# Redesigning a minibinder against a Paenibacillus cupin

The target is a cupin from Paenibacillus: MNTEFSEQEHGETGVKTSSEKMANGEQKYKMIAEDGSYYCRTVASAQGAWQNSHVHIKLTEFYVVQSGWIAYASYGEDQVLSIQVMREGEHIVVQPGVHHNVYMSANSVIHTIKYGLNTHSDWSASPELDCVTQTLMESELLQTYG

The starting minibinder: MKKEIEKKVKKYPVSKKQEESAIKLLTDIYERPDDEDLPMSIEKTVKFIVFIFKEPDGFDEKELIKILK

All structures and binding outcomes here are computed predictions, not measurements.

1. Compared with the starting design, our first reference, does p.Asp28Ile + p.Glu61Ile improve predicted binding? No, it falls sharply. In the reference, binder Asp28 on helix 2 hydrogen-bonds to target His91, while Glu61 on helix 4 rests against target Met31. Isoleucine cannot make that hydrogen bond, which may contribute, but the variant has no reliable placement to inspect.

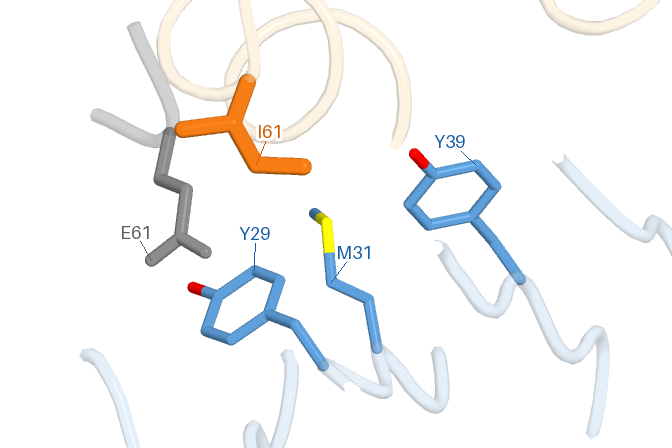
Binder p.Glu61Ile near target Tyr29, Met31 and Tyr39, with the old side chain gray, the new one orange and target residues blue. The close-ups each come from a single predicted structure, whose polar contacts are dashed; the discussion ignores those that don't recur across predictions.

2. Is any binding benefit expected from p.Pro39Gln + p.Phe48Tyr? None, the pair is a predicted liability. The binder's loop residue Pro39 lies against target Gly36, Ser37 and Tyr115, and Phe48 on helix 3 meets target Tyr39 and Ile113. The variant's position is uncertain; a looser loop or a hydroxyl in a greasy contact could be responsible.

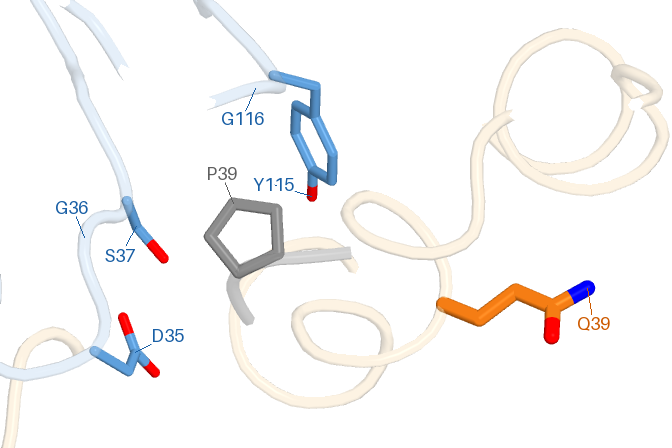
Binder p.Pro39Gln, laid onto the earlier design's pose, near target Asp35, Ser37 and Tyr115.

3. Is p.Arg32Tyr enhancing, neutral or detrimental for modelled affinity? Detrimental. From a binder loop, Arg32 hydrogen-bonds to target Thr60 and lies against Phe62. No dependable complex emerges with tyrosine, whose rigid ring probably cannot copy arginine's flexible reach and polar tip.

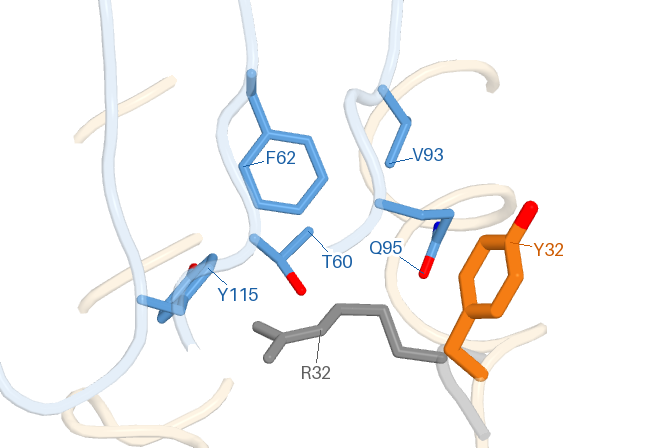
Binder p.Arg32Tyr near target Thr60, Phe62 and Val93.

4. Does p.Ser21Gly + p.Leu25Trp bind better than the reference in the prediction? No, binding declines. On binder helix 2, Ser21 only grazes target Gly89, while Leu25 sits against target Phe62 and His91. Glycine can weaken a helix and tryptophan may be too bulky, but with no trustworthy pose, both remain guesses.

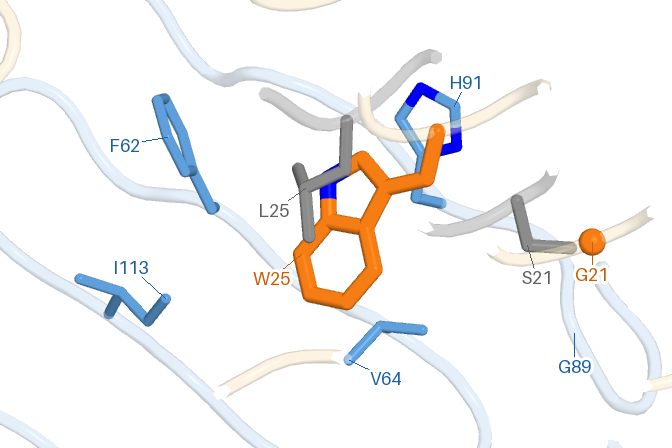
Binder p.Leu25Trp and p.Ser21Gly near target Phe62, Gly89 and His91.

5. Does p.Asp57His + p.Leu68Val bring a predicted benefit? No, it does harm. Binder Asp57, in a loop, brushes target Gln66, and Leu68 on helix 4 leans on target Met31. The shorter valine might fall short of Met31, although the docking is unresolved and the histidine could also be responsible.

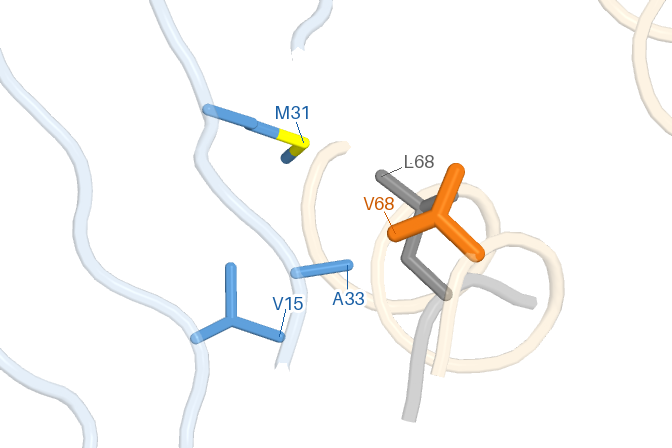
Binder p.Leu68Val near target Val15, Met31 and Ala33.

6. How should the computed effect of p.Lys24Arg + p.Leu25Phe be classed? As detrimental. Both original helix 2 residues touch target His91, and binder Leu25 also reaches target Phe62. The variant finds no convincing position. Arginine preserves the charge, so suspicion falls on a second aromatic ring at position 25, without proof.

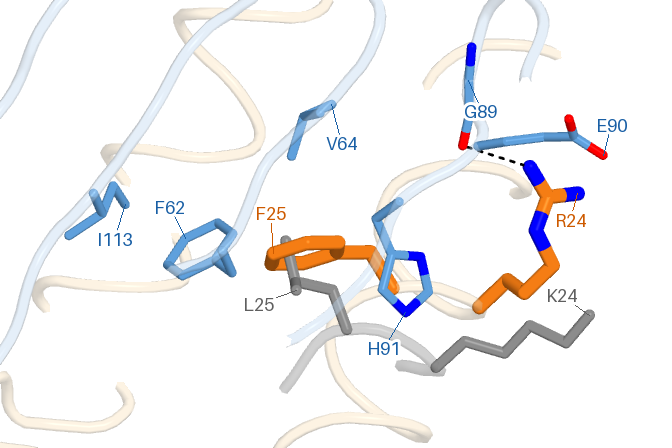
Binder p.Leu25Phe and p.Lys24Arg near target Phe62, Glu90 and His91.

7. Is modelled binding improved by p.Pro39Ile + p.Leu64Pro? No, it drops steeply, leaving no credible pose. The binder loses the loop proline beside target Tyr115 and the leucine that covers target Met31 and Tyr39. Proline lacks the backbone hydrogen a helix needs, so it may also distort helix 4.

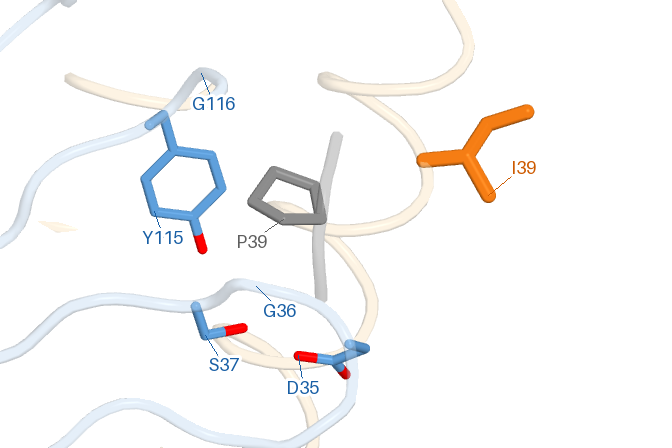
Binder p.Pro39Ile, laid onto the earlier design's pose, near target Gly36, Ser37 and Tyr115.

8. Any binding benefit from p.Leu38Asn + p.Leu68Met? Yes, a predicted benefit, and this variant becomes the reference. Binder Asn38 keeps the loop's contact with target Tyr115, and Met68 stays on target Met31. Elsewhere, binder Met40 gains target Ile113, while Glu61 and Ile65 leave Met31. A flexible methionine may settle better here, but the contacts single out neither replacement.

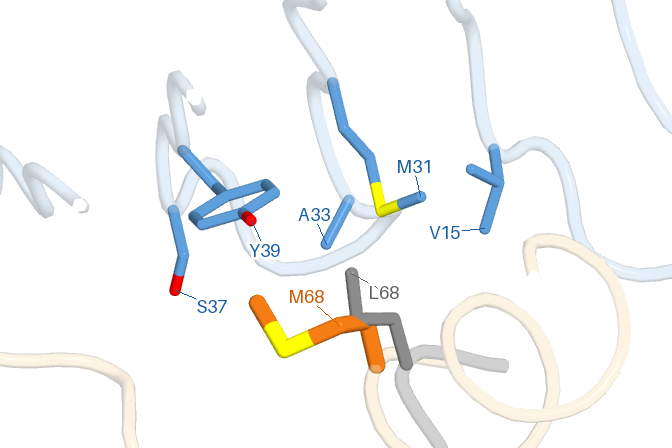
Binder p.Leu68Met near target Val15, Met31 and Ala33.

9. Does p.Leu25Tyr enhance predicted affinity, leave it alone or reduce it? It reduces it. Binder Leu25 nestles among target Phe62, Val64 and His91, whereas tyrosine meets Val93 instead. The binder shifts and loses backbone hydrogen bonds to target Gln66. This lone replacement suggests that the site has too little room for an aromatic ring, consistent with the tryptophan and phenylalanine variants.

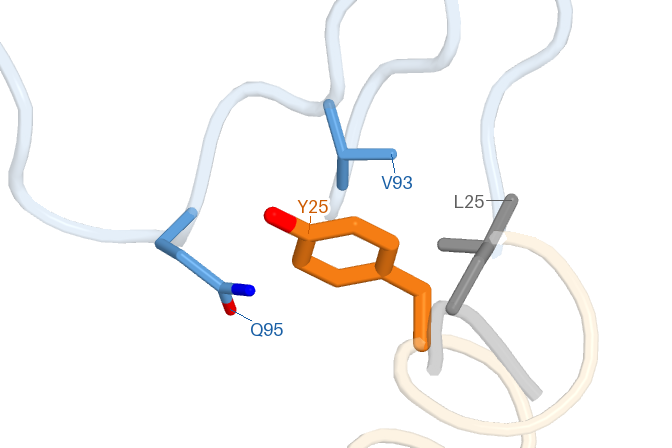
Binder p.Leu25Tyr near target Val93 and Gln95, with the old binder laid onto the new pose.

10. Against the reference, does p.Leu25Ala + p.Asp37Glu improve computed binding? No, it is on a par, and the reference stays. Binder Ala25 still touches target Phe62 and His91 but loses Val64, while loop residue 37 trades target Gly116 for Leu117. As the binder shifts, its Ile29 picks up target Val93 and Tyr115, perhaps compensating for the smaller side chain.

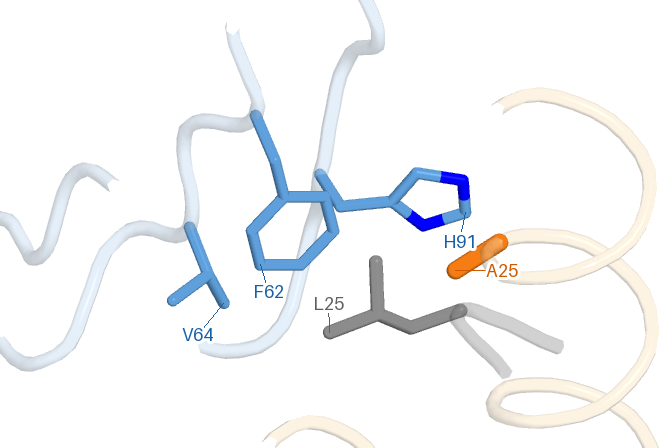
Binder p.Leu25Ala near target Phe62, Val64 and His91.

11. Is there a predicted gain from p.Glu61Ile + p.Leu64Val? None, the pair is a severe liability. In the current reference, binder Glu61 hydrogen-bonds to target Tyr29, and Leu64 spans target Met31 and Tyr39. The variant cannot be placed with confidence. Isoleucine forfeits that bond, valine has less reach, and both branch near the backbone, which may unsettle helix 4.

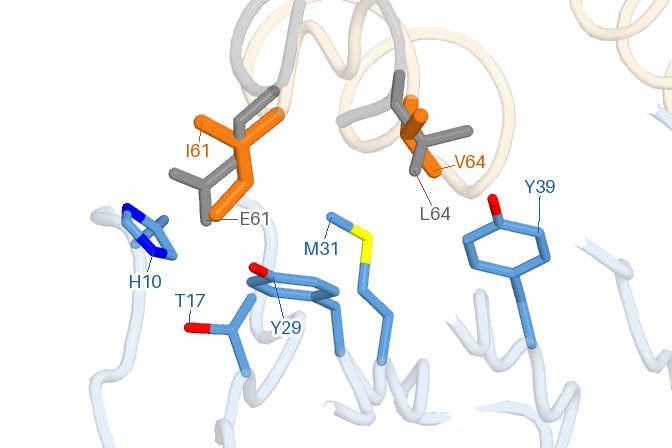
Binder p.Glu61Ile and p.Leu64Val near target Tyr29, Met31 and Tyr39.

12. Enhancing, neutral or detrimental: what is predicted for p.Lys44Leu + p.Phe59Lys? Strongly detrimental, with no well-defined complex. Binder Lys44 on helix 3 forms a salt bridge with target Asp35, and loop residue Phe59 lies against target Tyr29 and Arg41. Leucine cannot pair with the acid, and the new lysine could be repelled by Arg41. Either might explain the loss.

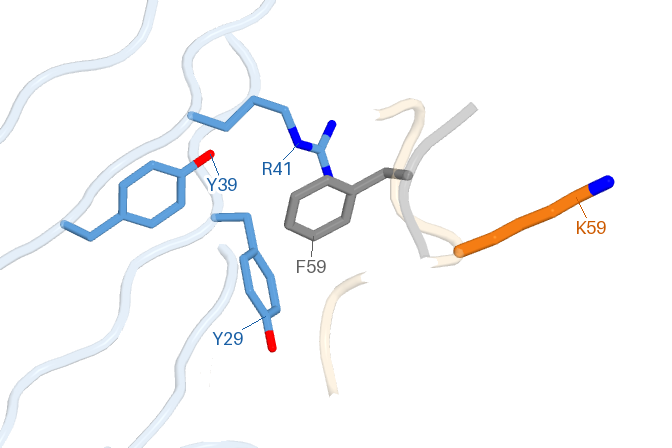
Binder p.Phe59Lys near target Tyr29, Tyr39 and Arg41.

13. Does p.Phe53Tyr improve on the reference's predicted binding? Yes, and it is carried forward. Binder Phe53 on helix 3 rests on target Val64. Tyrosine keeps that contact, extends to target Gly89 and hydrogen-bonds to its backbone. The hydroxyl apparently finds a polar partner beside a hydrophobic patch, although neighboring binder Ile52 loses its backbone bond to target Gln66.

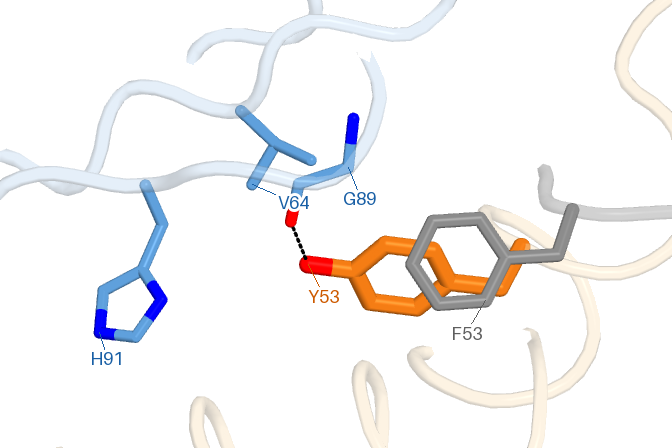
Binder p.Phe53Tyr near target Val64, Gly89 and His91.

14. Any expected benefit from p.Arg32Lys + p.Glu61Lys? None, predicted binding suffers. Binder Arg32 lies on target Phe62, but lysine merely skims target Gln95. Binder Lys61 remains against target Tyr29 without glutamate's hydrogen bond. As with the earlier tyrosine, position 32 may miss arginine's flat, polar tip, though the two effects cannot be separated.

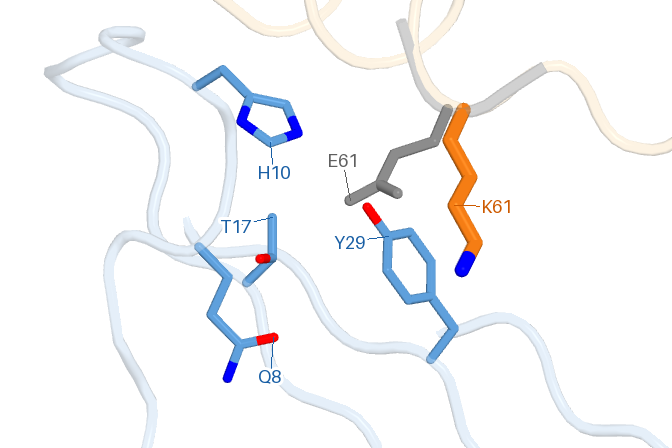
Binder p.Glu61Lys near target His10, Thr17 and Tyr29.

15. Which way does p.Ser21Gln + p.Pro56Gly move modelled affinity? It enhances it, giving a new reference. Binder Gln21 rests on target Gly89, which serine scarcely reached, while Gly56 gives up the loop's backbone hydrogen bond to target Gln66. Binder Tyr53 also loses its bond to Gly89. Glutamine's reach or a more pliable loop may help, but the contacts do not fully explain the gain.

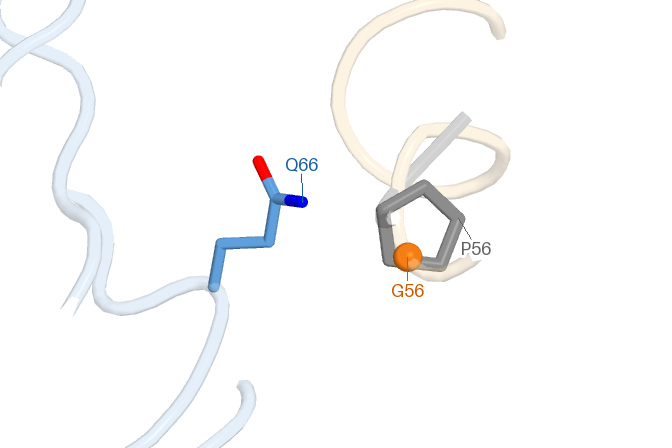
Binder p.Pro56Gly near target Gln66.

16. Is p.Met40Phe + p.Glu61Lys predicted to bind better than the reference? No, much worse. The binder's loop residue Met40 touches target Tyr115, whereas phenylalanine meets Ser37, and adjacent binder Pro39 loses target Gly116. Binder Lys61 touches target Phe5 and Tyr29 but again lacks the hydrogen bond. The stiff ring may disturb the loop's fit.

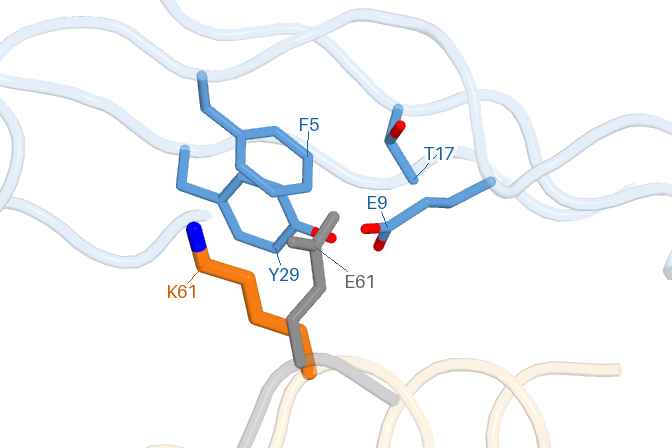
Binder p.Glu61Lys near target Phe5, Glu9 and Tyr29.

17. Does p.Leu25Ala + p.Glu61Lys offer any computed benefit? No benefit and no harm, so the reference stays. Binder Ala25 keeps target His91 and adds Phe62, while Lys61 stays on target Tyr29 without bonding. Binder Lys44 gains a salt bridge to target Asp35, but Arg32 loses target Thr60 and Phe62. Lys61 is thus tolerable here, which points toward Phe40 as the previous variant's main problem, unless alanine is masking a cost.

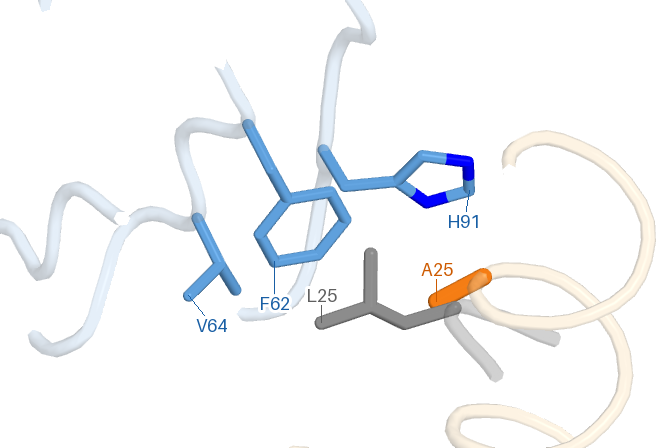
Binder p.Leu25Ala near target Phe62, Val64 and His91.

The best design is variant 15, which carries p.Ser21Gln + p.Leu38Asn + p.Phe53Tyr + p.Pro56Gly + p.Leu68Met. It is predicted to bind far better than the starting design, with a confidently modelled interface.

Its sequence: MKKEIEKKVKKYPVSKKQEEQAIKLLTDIYERPDDEDNPMSIEKTVKFIVFIYKEGDGFDEKELIKIMK

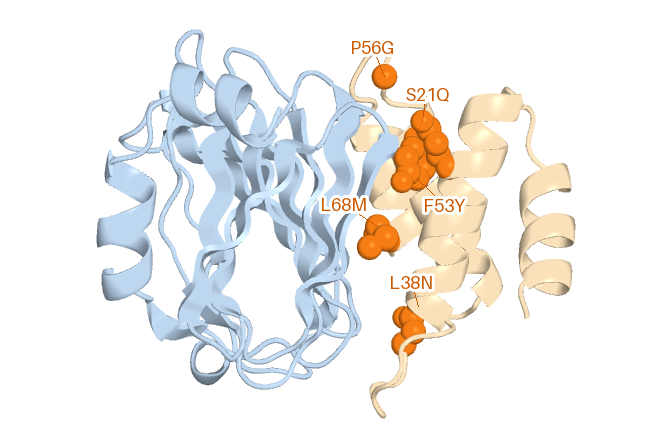
The whole final complex, with the target pale blue, the binder pale orange and side chains that differ from the start as orange spheres.

The predictions favor a binder that covers the target's strands with hydrophobic side chains. Binder Phe48 and Ile52 sit over target Tyr39, Ile113, Val64 and His111, Phe59 meets target Tyr29 and Arg41, and Leu64 and Met68 cover target Met31. Tyrosine at binder position 53, beside target Val64 and Gly89, is the only replacement that improves predicted binding on its own. Gln21, Asn38, Gly56 and Met68 have support only in pairs.

Around target Phe62 and His91, the models prefer leucine or alanine at binder position 25 and arginine at 32, with Ile29 packing nearby and Asp28 hydrogen-bonding to His91. Near target Tyr115, they favor keeping binder Pro39 and Met40. Binder Glu61 suits target Tyr29, although its hydrogen bond appears dispensable in one setting.

The clearest things to avoid are aromatic rings at binder positions 25 and 32. On the weaker evidence of paired replacements, the predictions also discourage phenylalanine at 40, isoleucine at 61, proline or valine at 64, and giving up Lys44 and Phe59 together.